Scientist: The surface of the target that our nanobody covers looks mostly greasy, helix faces edged by loops. The target is the phenylpyruvate tautomerase PptA from Actinomycetes, a member of the 4-oxalocrotonate tautomerase family. Number each chain straight along its sequence, not by an antibody scheme.
Target: MSVSLYYTARRTAPLSGPESAAVARVVAARQASFPYEDEESLYVYDPRRAEPGTVLDGSTKMPFDPGRLLPVIAHVLDSVTELRRTLPDAEWHVHMDDLDIEWDGAKGYELPGMRDPDLAAAFAEADREGVEDASDGRATLGP
Starting nanobody: EVQLVESGGGLVQAGGSLRLSCVASGITLSDRLTAWYRQPPGNERDWVATIYRGTRVYADSVKGRFTVSRDNAKNTLYLQMNSLEPEDTATYYCWDLFSQIWGQGTLVTVSS

Predicted structure:
């Protein structure tokens, strides 16, 4: 089973035309800058199906590829940060399954470790060495 | 409630071996990024090893000596530590990225 990042904005007043346009621009820009064609990027649900009071709702499935996990987390949380700054009057809830991710006014949304360059580089090196086909099975011989 | 509980620490002579265990409850480790960190006395917590899916990565200081593994049936993360050196003396913690939960730690002391 995969882990997912969830993001919801609630507000009594629906988005205005300018607010809807601004949100659409952020979503389009972030999807265009997303580096992986076969991984899930920022994904906002159809607003016509939202519950009353929900002005933005979406989720992103975390990649199974170890070389992509941290970059995807960082990219999506940066995208949600920009969305919140576009809709600052809404009440936001961002979480990874059961973990609430808290807002920092200066830094936005962060998950500790998401930008660790040594960890990201270590996974990228393991991926290039052909370890990407290894499972938890016997092909690699545990240690 | 999510908990990670480490065990297996103790006193060992240089050159010796230990296997640490981290038993998880409240989460299933099999698809998560989980890691070992260590905190030497009077120092900051340092990354040791990480497993995500079937990929294992290590800090340079432990490569070739330490092995991280996971037993999904027991929901347990392991750290096999061989050729231990006095510089490996630390409290060892397991950690899960997706829950941000740390264990309480298990002390490893390597005597010369």
């Amino acid at each position: 089973m995969s882990v997912s990042l969830y993001y919801t904005a609630r507000r009594t007043a629906p988005l205005s035309g300018p607010e809807s346009a601004a949100v659409a621009r952020v979503v389009a820009a972030r999807q265009a800058s997303f580096p992986y064609e076969d991984e899930e990027s920022l994904y906002v649900y159809d607003p016509r199906r939202a519950e009353p009071g929900t002005v933005l709702d979406g989720s992103t499935k975390m990649p199974f590829d170890p070389g992509r996990l941290l970059p995807v987390i960082a990219h999506v949380l940066d995208s949600v940060t920009e969305l919140r700054r576009t809709l600052p009057d809404a009440e936001w809830h961002v979480h990874m399954d059961d973990l609430d991710i808290e807002w920092d006014g200066a830094k936005g949304y962060e998950l500790p470790g998401m930008r660790d360059p040594d960890l990201a580089a270590a996974f990228a090196e393991a991926d290039r060495e052909g370890v990407e086909d290894a499972s938890d099975g016997r092909a690699t011989l545990g240690p | 409630e999510v908990q990670l509980v480490e065990s297996g620490g103790g006193l060992v002579q240089a050159g010796g071996s230990l296997r640490l265990s981290c038993v998880a409850s409240g989460i299933t480790l099999s698809d998560r990024l989980t890691a070992w960190y260590r905190q030497p006395p009077g120092n900051e917590r340092d990354w040791v090893a990480t497993i995500y899916r079937g990929t294992r990565v290590y800090a340079d200081s432990v490569k070739g000596r330490f092995t991280v593994s996971r037993d999904n049936a027991k929901n347990t993360l392991y750290l096999q530590m061989n050729s231990l050196e006095p510089e490996d003396t630390a409290t060892y913690y397991c950690w899960d990225l997706f829950s941000q939960i740390w264990g309480q730690g298990t002390l490893v002391t390597v005597s010369s």
What does the nanobody touch there?

Colleague: The target's L69, L119, A122 and F123 form a helical, nonpolar patch, with P66 beside them. Binder residues L33, W47, T50, Y52, T55 and V57 cover it. R53 lies on the target's F64. The CDR3 residues L97, F98 and Q100 reach the target's V3, M96, L99, L111 and P112. Two binder side chains also hydrogen-bond to target backbone: Y52 at P63 and Q100 at P112. Structures and binding outcomes alike are calculated here; none was measured at the bench.

Scientist: Could you check whether Y52F with R56I gives the target a stronger partner than the parent sequence? Y52, in CDR2, bonds to P63's backbone and packs against the target's P66, L69 and F123. R56, also in CDR2, has no steady contact.

Colleague: No, the prediction is an equivalent partner, so the parent sequence stays. F52 gives up the hydrogen bond but keeps the three packing contacts and adds the target's F64 and D65. I infer that the retained aromatic ring makes up for the lost polar contact. I56 still touches nothing steadily.

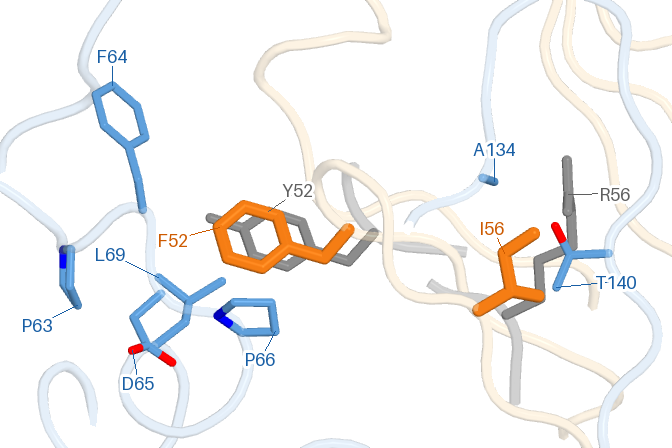
Y52F and R56I, with the old side chains in gray, the new ones in orange and target residues including P63, F64, P66 and L69 in blue. Here and below, any dashes link polar atoms that lie close in one sampled model; only those that persist from model to model count as bonds in the text.

Scientist: Is the interaction likely to be reinforced by L33V plus L97Y? L33, in CDR1, packs against the target's L69 and F123; L97, in CDR3, sits on its L111.

Colleague: No, it is likely undermined, and neither substitution is kept. The model doesn't settle on a reliable pose, so new contacts can't be read. Valine is smaller than leucine and may fill less space, but the pair can't be separated.

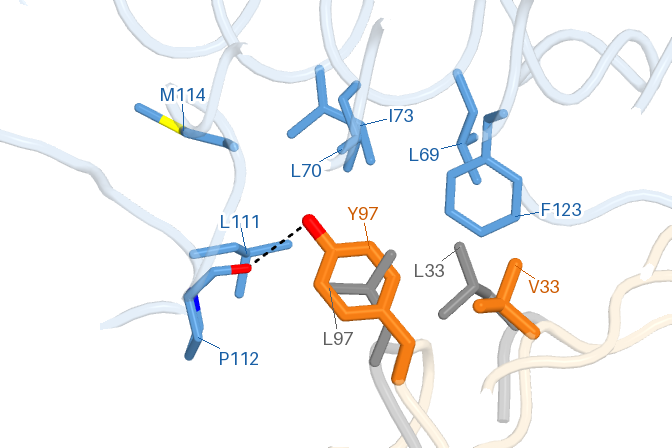
L33V and L97Y, near the target's L69, L111, P112 and F123.

Scientist: Judge the R53L mutant: does binding to the target drop? R53 is the CDR2 residue lying on the target's F64.

Colleague: Yes, it is predicted to drop, so R53 remains. The placement of L53 is uncertain. Leucine is shorter than arginine, so it may cover F64 less well, but no contact confirms that.

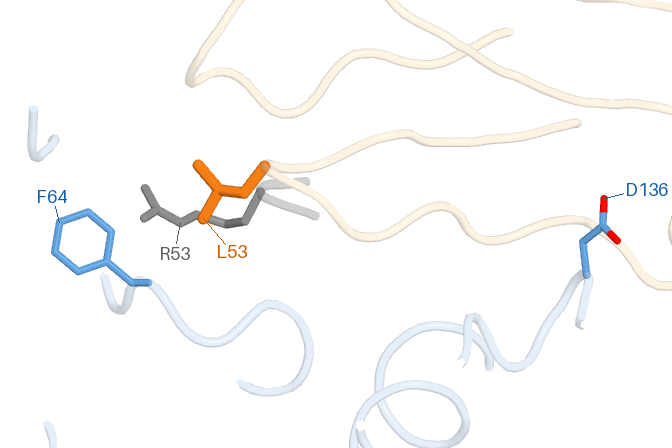
R53L, near the target's F64 and D136.

Scientist: Can the D31W and F98K mutant out-bind the parent sequence? D31, in CDR1, only grazes the target's M1. F98, in CDR3, is buried against its V3, L69 and M96.

Colleague: No, it is predicted to fall far short, and the parent sequence is unchanged. No dependable pose emerges. A charged lysine is a likely poor match for those nonpolar neighbours, though D31W could share the blame.

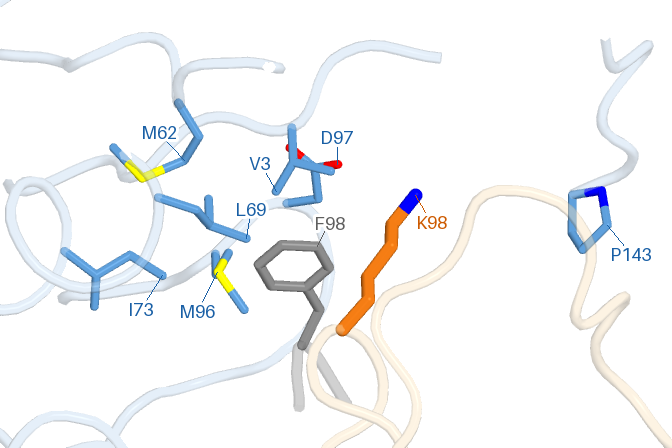
F98K, near the target's V3, M62, L69 and M96.

Scientist: Does Y52A give the target a stronger partner? It takes away the whole ring that sits on P66, L69 and F123, along with the hydrogen bond to P63.

Colleague: No, a weaker one by prediction, and Y52 stays. The new pose isn't trustworthy in detail. Since phenylalanine held level here without the hydrogen bond, the likelier cost is the lost bulk of the ring.

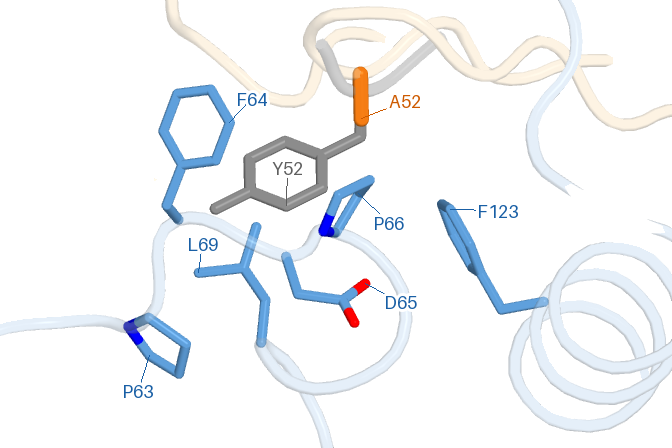
Y52A, near the target's P63, P66, L69 and F123.

Scientist: Is binding likely to be reinforced by Y52W with V57A? Y52 has the contacts we've just covered; V57, also in CDR2, packs on the target's A122 and F123.

Colleague: No, the prediction is that it is undermined, so neither substitution carries forward. The modelled contacts are too uncertain to interpret. Tryptophan may be too large for the site, alanine too small at 57, or both; this mutant can't say.

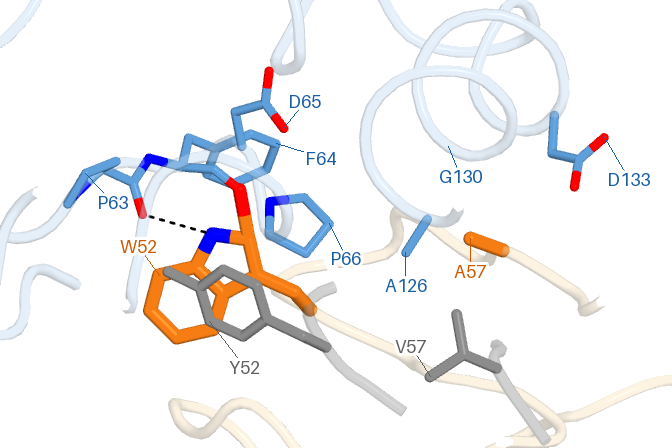
Y52W and V57A, near the target's P63, F64, P66 and A126.

Scientist: Judge Y52E with V57L: does binding drop? The same two binder residues change, so the contacts at stake are again P63, P66, L69, A122 and F123 on the target.

Colleague: Yes, a drop is predicted, and the parent sequence holds. Again there is no firm pose. Glutamate would probably place a negative charge against a nonpolar surface, but V57L changes at the same time.

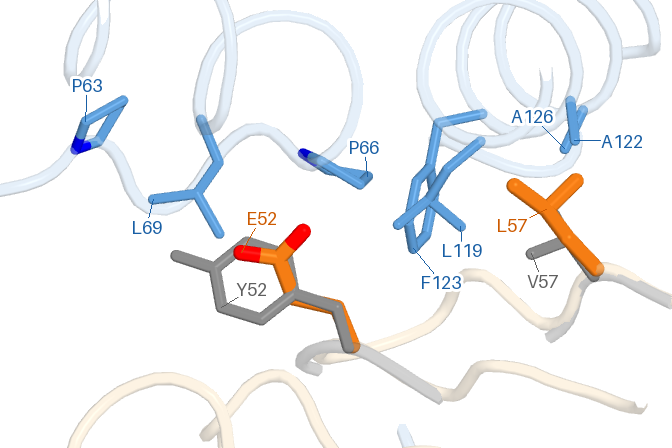
Y52E and V57L, laid onto the earlier design's pose, near the target's P66, L69, A122 and F123.

Scientist: Can G54M with L97F out-bind the parent sequence? G54, in CDR2, just brushes the target's A134 and S135, while L97 packs on L111 alone.

Colleague: Yes, it is predicted to bind better, and this mutant becomes the parent sequence. F97 keeps L111 and also reaches the target's L70, I73, G113 and M114. M54 finds no steady contact. The larger aromatic side chain may help by covering more nonpolar surface, but the two substitutions aren't tested apart.

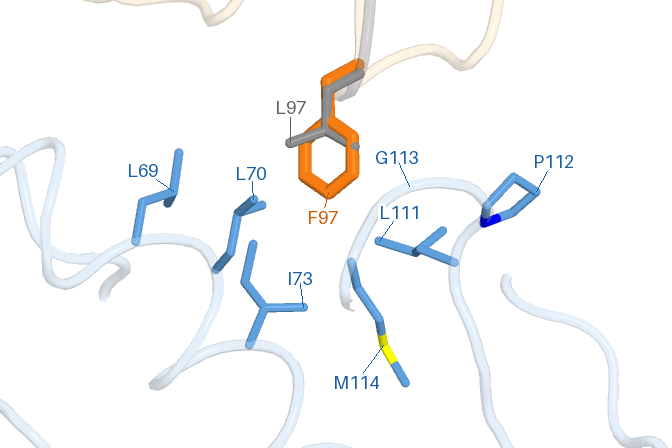
L97F, near the target's L69, L70, I73, L111 and M114.

Scientist: Would Q100V make a stronger partner than this new parent? Q100, in CDR3, packs on the target's L99, L111 and P112, and its side chain hydrogen-bonds to P112's backbone.

Colleague: No, a much weaker one is predicted, so Q100 stays. V100 keeps only L99, and the binder shifts, bringing W95 onto the target's P112. Valine's side chain can't hydrogen-bond, which probably accounts for part of the loss.

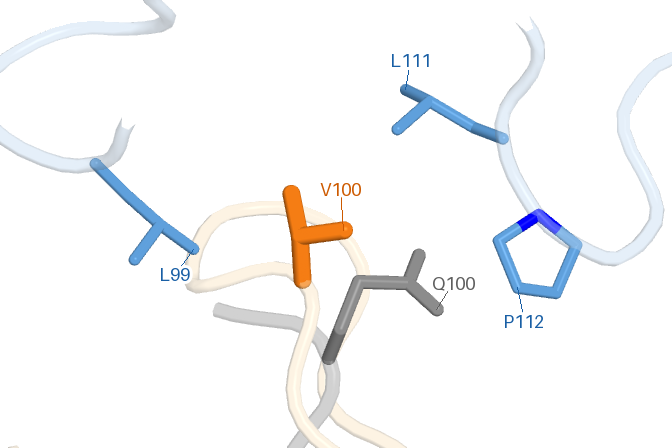
Q100V, near the target's L99, L111 and P112.

Scientist: Is the interaction likely to be reinforced by R53M? R53 still lies on the target's F64.

Colleague: Yes, likely reinforced, and M53 joins the parent sequence. It packs on F64 just as arginine did, so the contact list alone doesn't explain the gain. Methionine is uncharged yet long and flexible, which may suit an aromatic neighbour better than arginine or the shorter leucine. Leucine, though, was tried in an earlier parent.

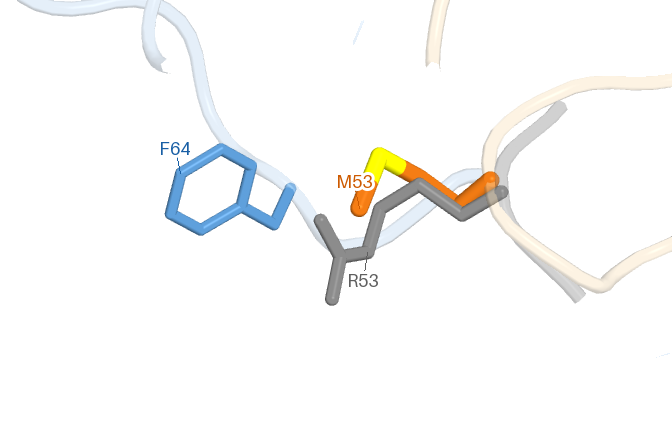
R53M, near the target's F64.

Scientist: Judge R32H with F97L: does binding drop? R32, in CDR1, grazes the target's D97. F97 has that broad set of contacts from L70 to M114, and this substitution restores the original leucine.

Colleague: No, it is predicted to climb, and both substitutions are carried forward. L97 returns to L111 alone, H32 grazes the target's V3, and the neighbouring F98 gains M62. With fewer contacts at 97, the list doesn't clearly explain the improvement, nor does it show which substitution matters.

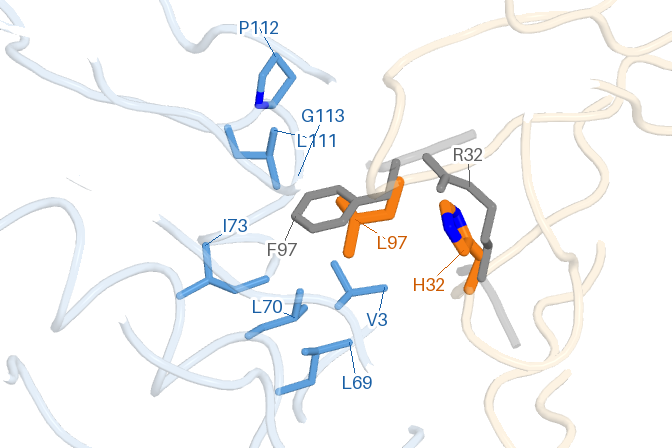
R32H and F97L, near the target's V3, L69, I73 and L111.

Scientist: Can L33F with Q100N out-bind the parent sequence? L33 touches the target's L69 and F123; Q100 has its three packing contacts and the hydrogen bond to P112.

Colleague: No, it is predicted to fall short, so both original residues stay. F33 adds the target's L70, but N100 loses P112 and the hydrogen bond. The pose shifts: W95 moves onto P112 and L97 onto L69 and M96, while T50 loses L119 and Y52 loses both F64 and its bond to P63. Asparagine is polar like glutamine but shorter, and may not reach; L33F remains a possible contributor.

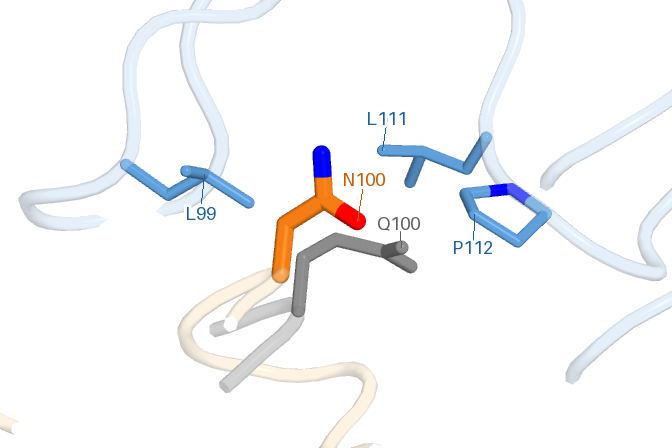
Q100N, near the target's L99, L111 and P112.

Scientist: Does V57A by itself give a stronger partner? V57 packs on the target's A122 and F123.

Colleague: No, a weaker one is expected, and V57 is kept. A57 still touches A122 but loses F123. Alanine's smaller side chain probably leaves that aromatic residue less well covered.

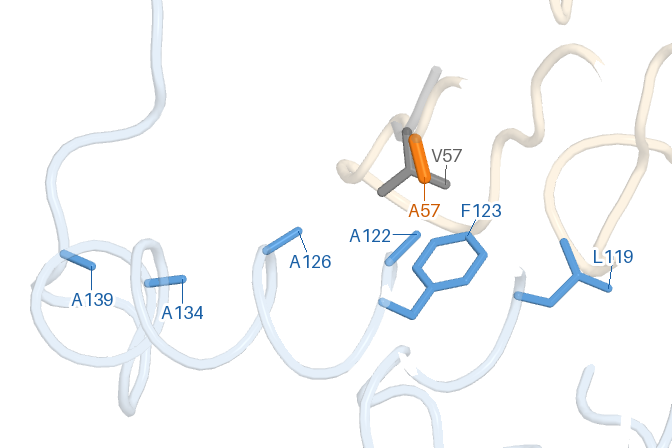
V57A, near the target's L119, A122, F123 and A126.

Scientist: Is binding likely to be reinforced by A59W plus F98M? A59, in CDR2, has no steady contact. F98 now packs on the target's V3, M62, L69 and M96.

Colleague: No, it is likely left as it is, and the parent sequence stays. M98 keeps V3, L69 and M96 but drops M62, while W59 merely grazes the target's D118. Methionine is also large and nonpolar, which may be why it substitutes evenly.

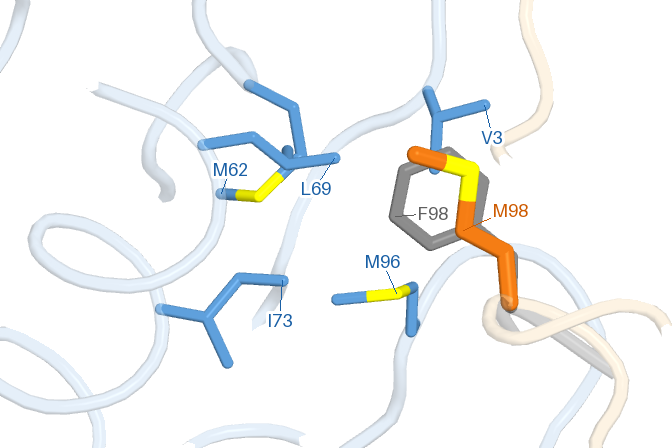
F98M from the A59W and F98M mutant, near the target's V3, M62, L69 and M96.

Scientist: Judge F98M alone: does binding drop? The same four target residues are at stake, without the tryptophan at 59.

Colleague: No, it is predicted to hold steady, and F98 remains in the parent sequence. M98 again keeps V3, L69 and M96 without M62. That fits a site accepting either nonpolar side chain, and suggests A59W added little.

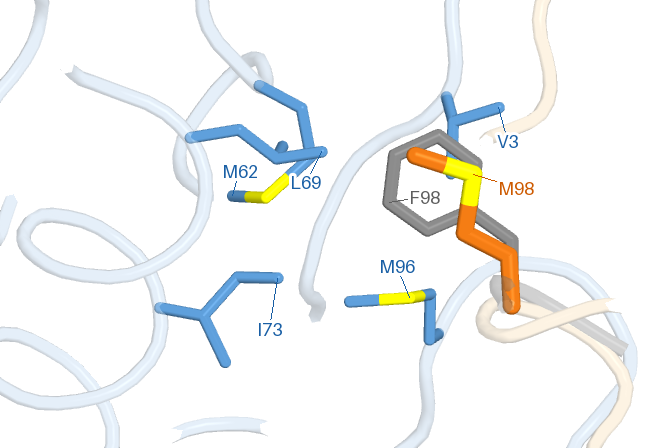
F98M as a single substitution, near the target's V3, M62, L69 and M96.

Scientist: Can Y52S with S99N out-bind the parent sequence? Y52 now packs on the target's F64, P66, L69 and F123 and bonds to P63's backbone. S99, in CDR3, only brushes the target's L99.

Colleague: No, it is predicted to fall far short, and neither substitution is kept. The model offers no reliable contacts. Serine is small and polar, so it likely can't replace the ring, but the part played by S99N is unknown.

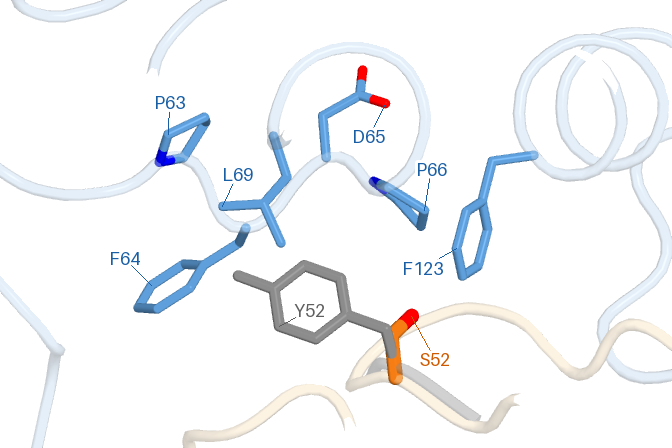
Y52S, laid onto the earlier design's pose, near the target's P63, F64, P66, L69 and F123.

Scientist: Would V57Y with S99Y make a stronger partner? That puts two large aromatics where V57 packs on A122 and F123 and S99 brushes L99.

Colleague: No, a far weaker one by prediction, so the parent sequence stands. Its pose is too unsure to read. Added bulk may be the problem, but this mutant doesn't show at which position.

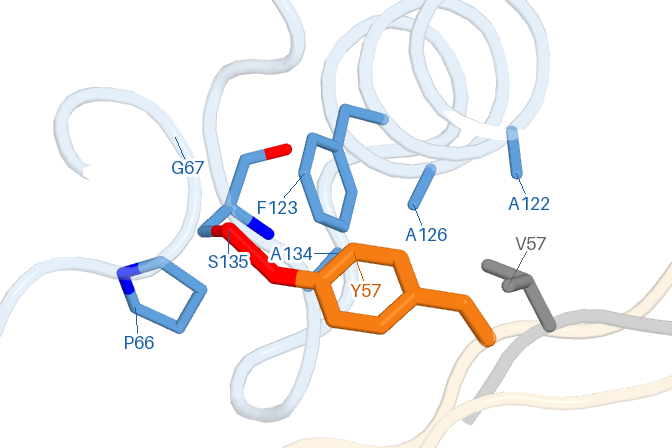
V57Y, near the target's P66, A122, F123 and A126.

Scientist: Is the interaction likely to be reinforced by V57Y alone? That leaves S99 in place.

Colleague: No, it is likely undermined, and badly, so V57 stays. Y57 touches the target's P66, F123 and A126 but not A122. The binder shifts, and T50 loses L119, Y52 loses F123 and T55 loses P66. Tyrosine is probably too bulky here, and it does the harm without S99Y.

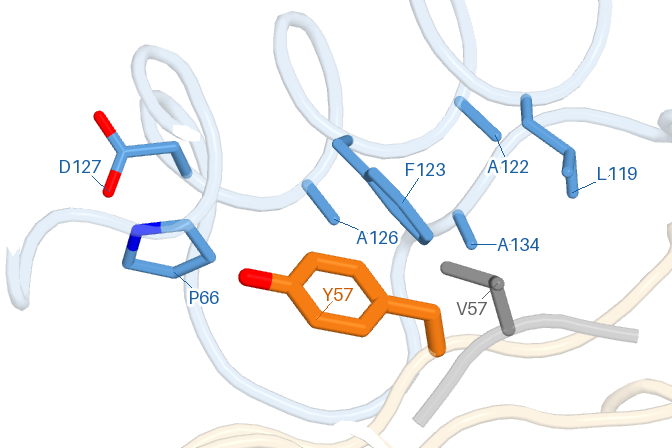
V57Y as a single substitution, near the target's P66, L119, A122, F123 and A126.

Scientist: Which sequence is the overall best, and how does it compare with the start?

Colleague: It is the parent sequence we've just been using, with R32H, R53M and G54M relative to the start. It is predicted to bind far better than the starting nanobody, though whether it truly binds is unknown.
Best nanobody: EVQLVESGGGLVQAGGSLRLSCVASGITLSDHLTAWYRQPPGNERDWVATIYMMTRVYADSVKGRFTVSRDNAKNTLYLQMNSLEPEDTATYYCWDLFSQIWGQGTLVTVSS

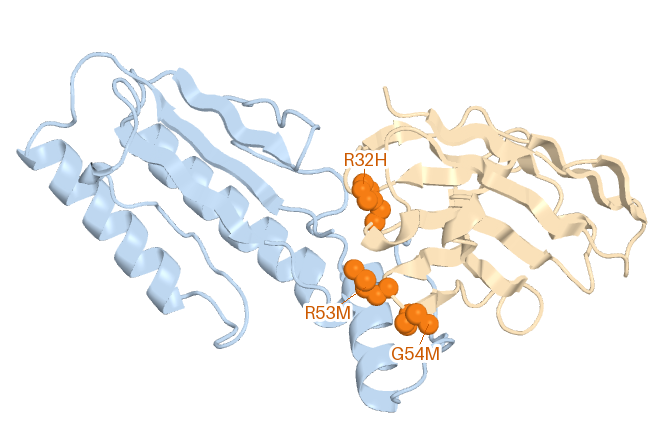
The whole final complex, with the target in pale blue, the binder in pale orange and the side chains that differ from the start as orange spheres.

Scientist: So what does this target want from a binder?

Colleague: The predictions favor a nonpolar surface with a few well-placed polar groups. At binder position 52, keep a tyrosine or phenylalanine ring over the target's P66, L69 and F123; alanine is too little, and glutamate, serine and tryptophan did poorly, though always alongside another substitution. At 57, valine's middling size suits A122 and F123: alanine loses ground and tyrosine loses much more.

In CDR3, position 98 wants a large nonpolar side chain, phenylalanine or methionine, against V3, L69 and M96; lysine looks risky, though it was tested only with D31W. Keep Q100 for its packing and its hydrogen bond to P112, since valine costs a lot and asparagine, tested with L33F, also fares worse. At 53, methionine on F64 is favored over arginine, and leucine is best avoided.

Other lessons are looser. Leucine at 33 is the safe choice, as both replacements came in weaker pairs. At 97, leucine and phenylalanine each appear in improved mutants, so neither is proven superior. R32H and G54M belong to the best sequence, but their separate contributions remain unknown.